# Nanobody substitutions against a DUF1553 domain-containing protein

The target was a DUF1553 domain-containing protein from Cystobacter fuscus, possibly a single domain of it.

Target sequence: MVVYEPLKTTGATTPNVIDRMALAACARRVSLDVTTPGEALLFKRLELDAQGRLAHREGAPVRDAITSLYQRALLRNPTPTEVDTLSQLSTRMESMGSQTPGRDWMTLACFTVLSSAESVFF

Starting nanobody, numbered sequentially: QVQLVESGGGLVQPRGSLRLSCAASGFPWMIIADSWYRQAPGKEREMVSTIFNRLGIHNYSDSVKGRFTISRDNAKNTVYLHMNSLKPEDTAVYYCNAHYMPFLPWGQGTQVTVSS

Modelled complex:
Amino acid sequence: MVVYEPLKTTGATTPNVIDRMALAACARRVSLDVTTPGEALLFKRLELDAQGRLAHREGAPVRDAITSLYQRALLRNPTPTEVDTLSQLSTRMESMGSQTPGRDWMTLACFTVLSSAESVFF
Amino acid sequence: QVQLVESGGGLVQPRGSLRLSCAASGFPWMIIADSWYRQAPGKEREMVSTIFNRLGIHNYSDSVKGRFTISRDNAKNTVYLHMNSLKPEDTAVYYCNAHYMPFLPWGQGTQVTVSS
């Protein structure tokens, strides 16, 4: 038998059906917002640098994207703590050497909000 | 009440191996990412490794690449750090940290000592 399959099972859980649908929807929305900025809905002001990182990670563009996620998915503004915690994910994505850290952050932030307890009940 | 509990630390000889565990309890919702940090005496806490649970992404600081492996068992809600080829400079208190919206809870730490 070939060695343990860490790349296919890299410690990540296979999501249940609802989680897989939310992740797929988020990945599709991120792709659209990045490739067609004039039609962007969630990530309108986010720019990626040559390394795929968020160009203005600690500024209004990230905060506005988080606000838009909460408003669209949960019909409320995020709390300051929610903004800070989601923003800190972008820092961790960049420090971890991801090949596409900005897109990965957008996808995870979207998924986090859509898979939250509040989202599930509505 | 949410808790993160580290275990598996101890005294080990150079080039030895240890597996650290961080068991999460009382988390009714998904933990988005788990990180291991360490703090050596007189130094600032530094990130060792992070796993982003649903994206299948995990990374390591340069000082541990190729020697440490992070993994997660979602059924047990437990993250592991497999440490191989340990060096005296790996001596530190190791902490786990979870991204659990909107909170960033920490464990209490487990001591790893690599004899010189």

All structures were computed, and every outcome came from comparing predicted interfaces rather than from measurement.

## CDR1 and CDR2 around target D19

The first candidate, M30K+R54H, outperformed the starting nanobody in silico and became the reference. Binder residues M30 and R54 had both rested against target F111, with R54 also forming a salt bridge to target D19. In a shifted pose, K30 took over that bridge and reached target S115, while both new residues stayed against F111. Lysine plausibly suited the site by offering a hydrocarbon stem with a positive tip, although neither substitution was tested alone.

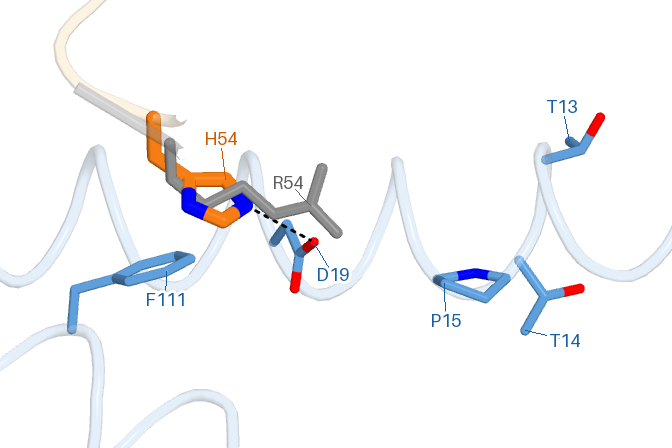
R54H near target D19 and F111, with the old side chain gray, the new one orange and target residues blue. These views use one predicted model apiece and draw its polar contacts as dashes; only those that persist from model to model count as bonds in the text.

## The loops along the target helices

With I32T+P102K, predicted affinity fell sharply. Binder I32 had touched target L108 and T112, while P102 had lain against target T81 and E82 and made a backbone hydrogen bond to T85. The variant could not be placed reliably, and this pair alone could not show which change was responsible.

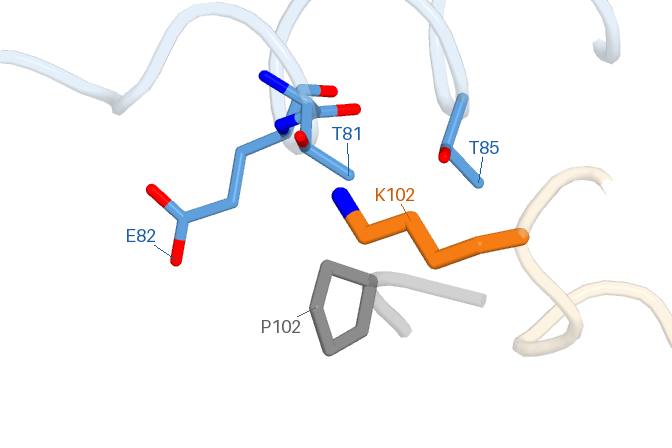
P102K from the paired substitution, overlaid on the reference pose beside target T81, E82 and T85.

P102K alone was also predicted to be strongly deleterious, again without a trustworthy pose. Replacing the proline was therefore enough to cause a large loss, leaving the effect of I32T unknown. The ring may have held CDR3 in a shape that presented its backbone to target T85.

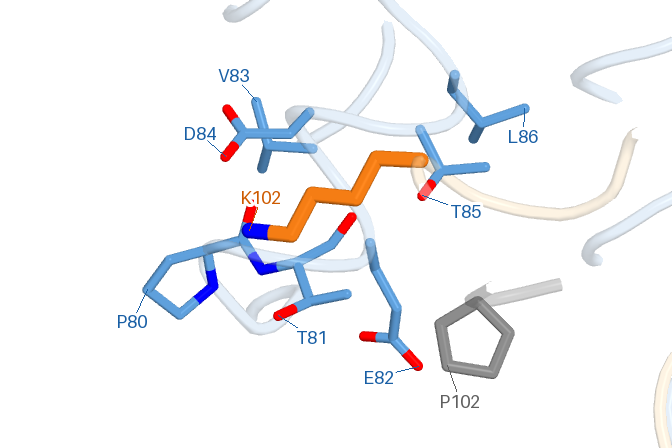
P102K overlaid on the reference pose along target P80 to L86.

L55G was predicted to impair binding severely. This CDR2 leucine had contacted target D104 and L108, and no dependable pose emerged without it. Glycine removes the side chain and loosens the backbone, either of which could have mattered.

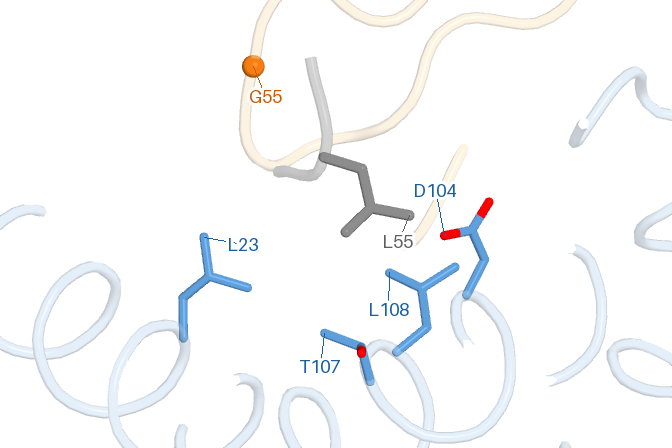
L55G overlaid on the reference pose near target L23, D104, T107 and L108.

Predicted affinity rose with F52V, which was carried forward. Valine reached the same hydrophobic target residues as phenylalanine: M93, M96 and L108. Nearby, binder S35 gained a hydrogen bond to target R92, binder T50 met that arginine, and binder I57 met target M96, although N59 left target G97. The smaller side chain may have let its neighbours settle closer.

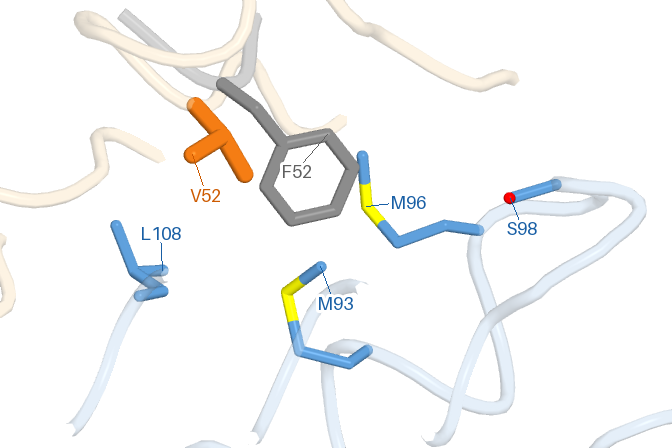
F52V among target M93, M96, S98 and L108.

L104E underperformed the new reference in silico. The CDR3 leucine had leaned on target Q88, whereas glutamate formed a salt bridge with target R92. Despite some new contacts elsewhere, that arginine lost its interactions with binder S35 and T50, and V52 parted from target M93. The bridge perhaps failed to repay the cost of displacing those partners and desolvating a charge.

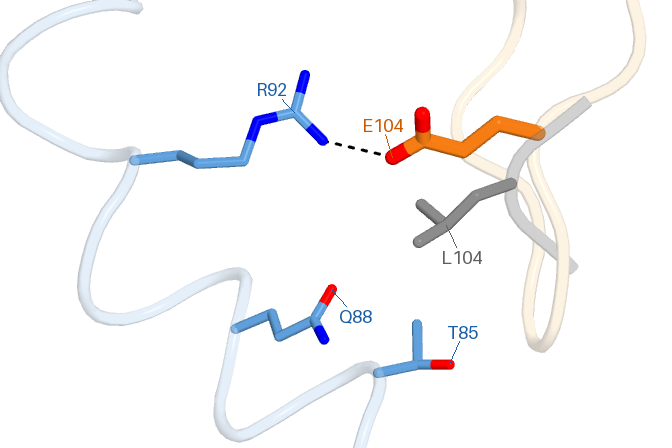
L104E beside target T85, Q88 and R92.

Predicted affinity also decreased with L55W+G56P. Tryptophan kept target L108 but exchanged D104 for L23 and T107, while binder position 56 made no consistent contact before or after. Packing against target Q88, R92 and M93 was lost elsewhere. Either the bulky ring or the proline's backbone restriction could have disturbed CDR2.

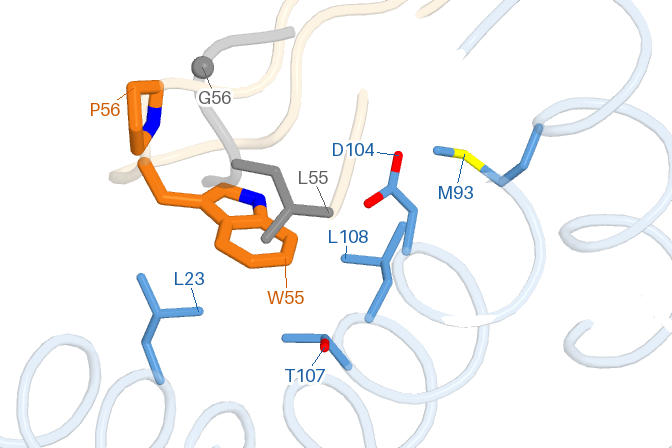
L55W+G56P with target L23, M93, D104, T107 and L108.

I57E+M101I was predicted to be highly deleterious. Binder I57 had touched target M96, and M101 had stretched across target E82, T85, L86 and T112. A charge beside the target methionine or a branched residue in CDR3 might each fit poorly, but the changes came together and gave no reliable pose to inspect.

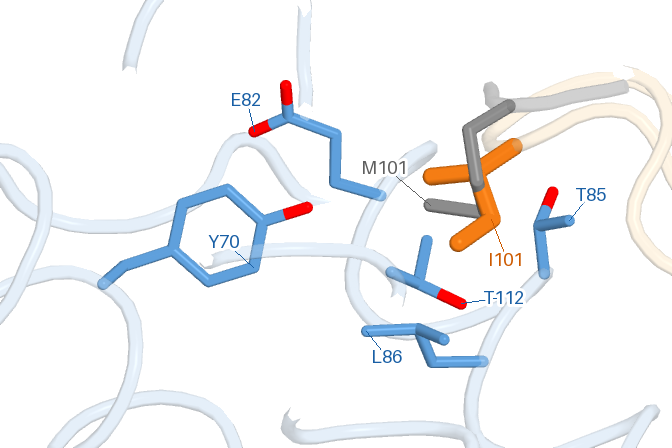
M101I overlaid on the reference pose among target Y70, E82, T85, L86 and T112.

P102L underperformed by a wide margin in silico. No convincing pose remained to show what became of the contacts with target T81, E82 and T85. Since hydrophobic leucine fared as lysine had, charge alone seemed an unlikely explanation at this position.

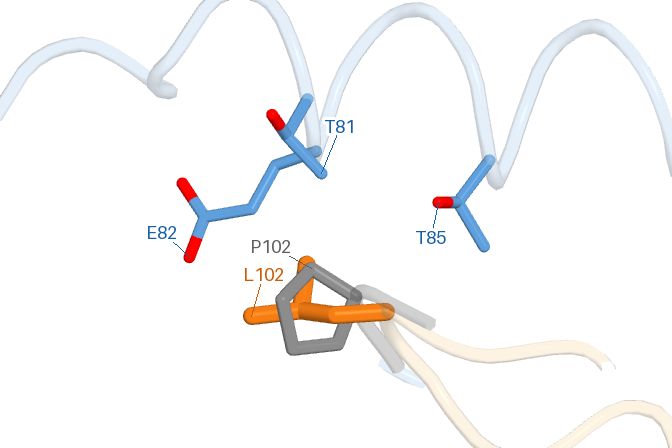
P102L beside target T81, E82 and T85.

## CDR1 beside target D19 and S115

K30E caused a steep fall in predicted affinity. The lysine had paired with target D19, lain against F111 and hydrogen-bonded to both the backbone and side chain of S115. The variant could not be positioned with confidence, but repulsion between glutamate and target D19 was a likely cause. That would fit neutral methionine having been tolerated here at the start.

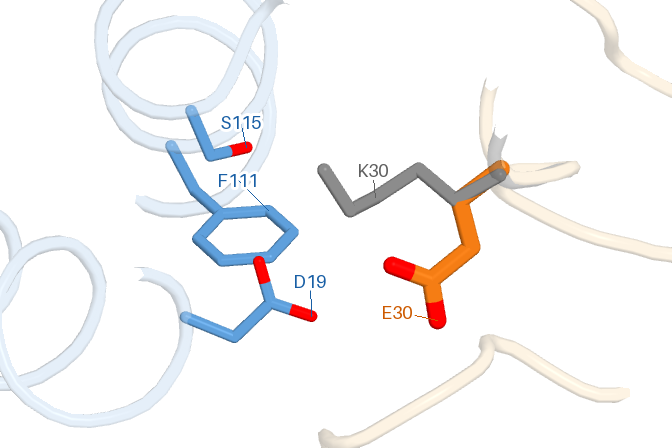
K30E overlaid on the reference pose near target D19, F111 and S115.

## CDR3 beside target E82 and T85

M101F was predicted to impair binding greatly. Phenylalanine retained the methionine's contacts with target E82, T85, L86 and T112 and added Y70, while binder T50 lost target R92. These contacts did not explain so large a loss. Possibly the site accommodated a flexible, unbranched chain better than a rigid ring.

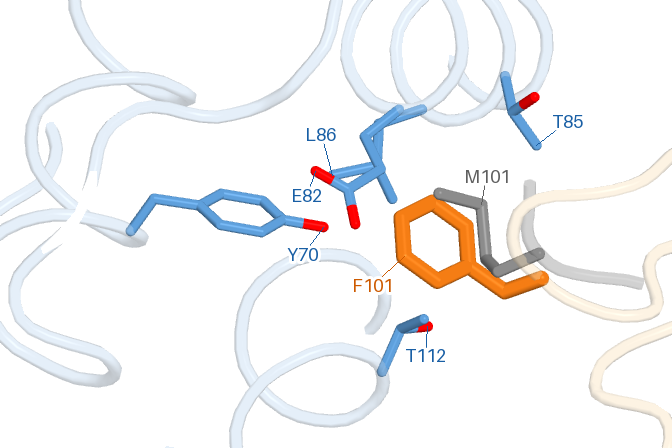
M101F among target Y70, E82, T85, L86 and T112.

With P102G, predicted affinity decreased markedly. The proline's fit against target T81, E82 and T85 gave way to an uncertain pose. Charged, hydrophobic and minimal replacements had now all fared poorly, suggesting that the ring's compact shape and backbone restraint were what counted.

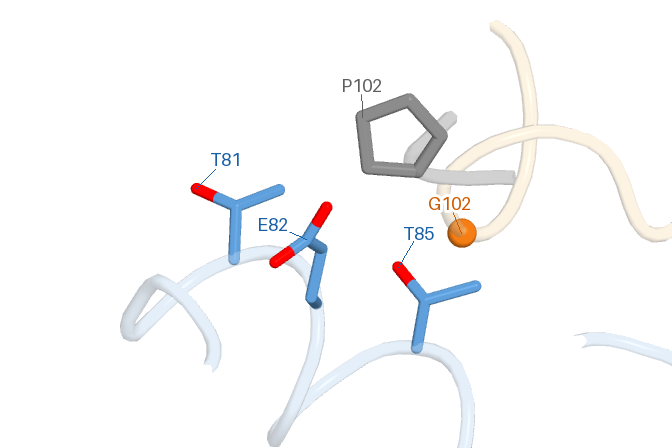
P102G overlaid on the reference pose beside target T81, E82 and T85.

## Around target L89, M96 and L108

L55W+H99F was predicted to be roughly neutral and was not kept. W55 again traded target D104 for L23 and T107 while retaining L108. In CDR3, F99 kept target L89 and gained T85, but lost the histidine's packing and hydrogen bond with R92. Elsewhere, binder N59 gained target S95, while losses included binder K30's contact with target F111. The substitutions may each have been harmless, or may have offset one another.

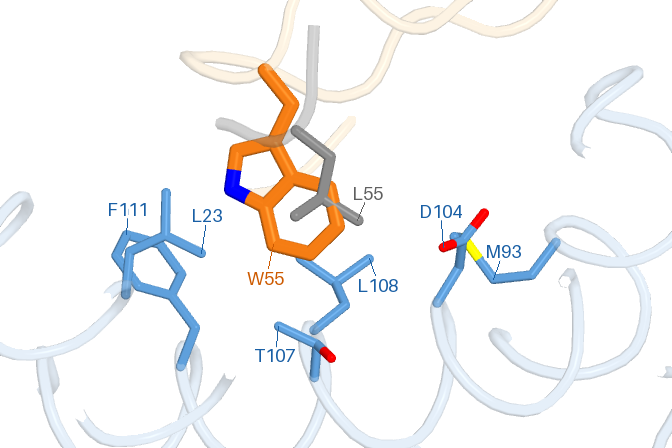
L55W with target L23, M93, D104, T107, L108 and F111.

N53F was predicted to be beneficial and joined the reference. Neither asparagine nor phenylalanine touched the target consistently, so the effect was probably indirect, perhaps through the shape of CDR2. Binder A33 now met target M96, binder T50 hydrogen-bonded to that methionine's backbone, and H54 reached target D19. In exchange, binder T50, V52 and I57 lost contact with target R92, M93 and M96, respectively.

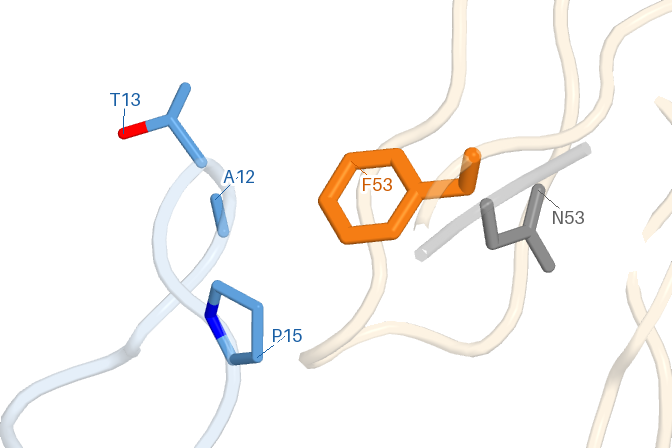
N53F near target A12, T13 and P15.

Predicted affinity increased again with A33V, which was also retained. Like alanine, valine sat against target M96, where its extra methyl groups may have made a snugger fit. Further along CDR1, W29 gained a hydrogen bond to the backbone of target S115 and contacts with S116 and V120, so the benefit may have been partly indirect. Binder T50 lost its new hydrogen bond, and I32 and H99 left target L108 and R92, respectively.

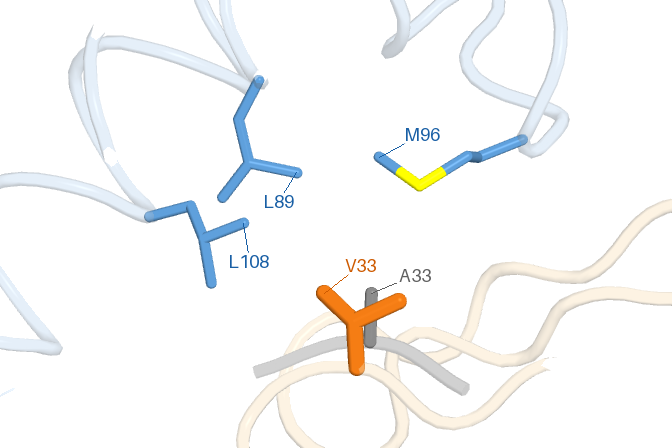
A33V beside target L89, M96 and L108.

N59V heavily underperformed the reference in silico. The asparagine had lain along target S95, M96 and G97 at the end of a helix, hydrogen-bonding to the backbone of S95 while its own backbone bonded to that of M96. The variant gave no credible pose. Valine's side chain cannot form hydrogen bonds, and its branching may also have disrupted the backbone pairing.

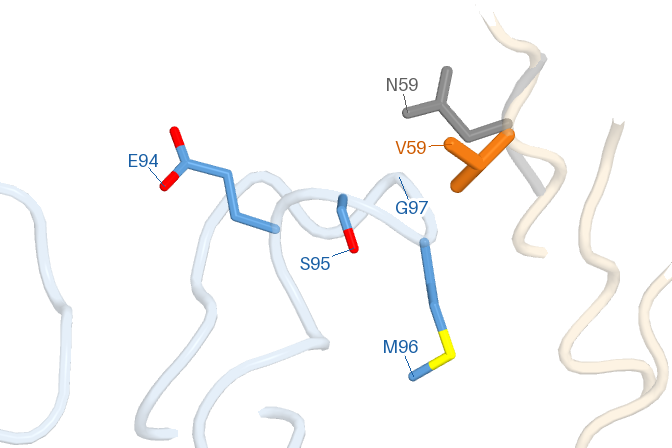
N59V overlaid on the reference pose beside target E94, S95, M96 and G97.

## The whole interface

The best design carried M30K+A33V+F52V+N53F+R54H. It far outperformed the starting nanobody in silico, and its interface was predicted with confidence.

Final sequence: QVQLVESGGGLVQPRGSLRLSCAASGFPWKIIVDSWYRQAPGKEREMVSTIVFHLGIHNYSDSVKGRFTISRDNAKNTVYLHMNSLKPEDTAVYYCNAHYMPFLPWGQGTQVTVSS

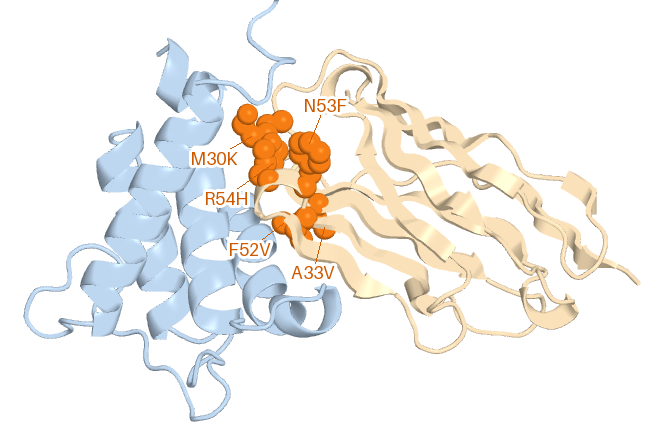
The final complex, with the target pale blue, the binder pale orange and side chains that differ from the start as orange spheres.

In CDR1, the predictions favored a positive residue at binder position 30, facing target D19, and valine at 33 against target M96. The aromatic W29 covered target S115 to A117, V120 and F121, although it was never varied.

In CDR2, they favored modest aliphatic side chains, V52 and L55, on the hydrophobic surface around target M96 and L108, with polar N59 engaging the target backbone. Phenylalanine was preferred at binder position 53 despite making no steady contact. In CDR3, flexible M101 and rigid P102 suited the target helix bearing E82 and T85.

The predictions argued against an acid at binder position 30, glycine at 55, valine at 59, phenylalanine at 101 and every tested replacement of P102. Nor did a new contact guarantee higher predicted affinity, as the salt bridge from binder E104 to target R92 showed.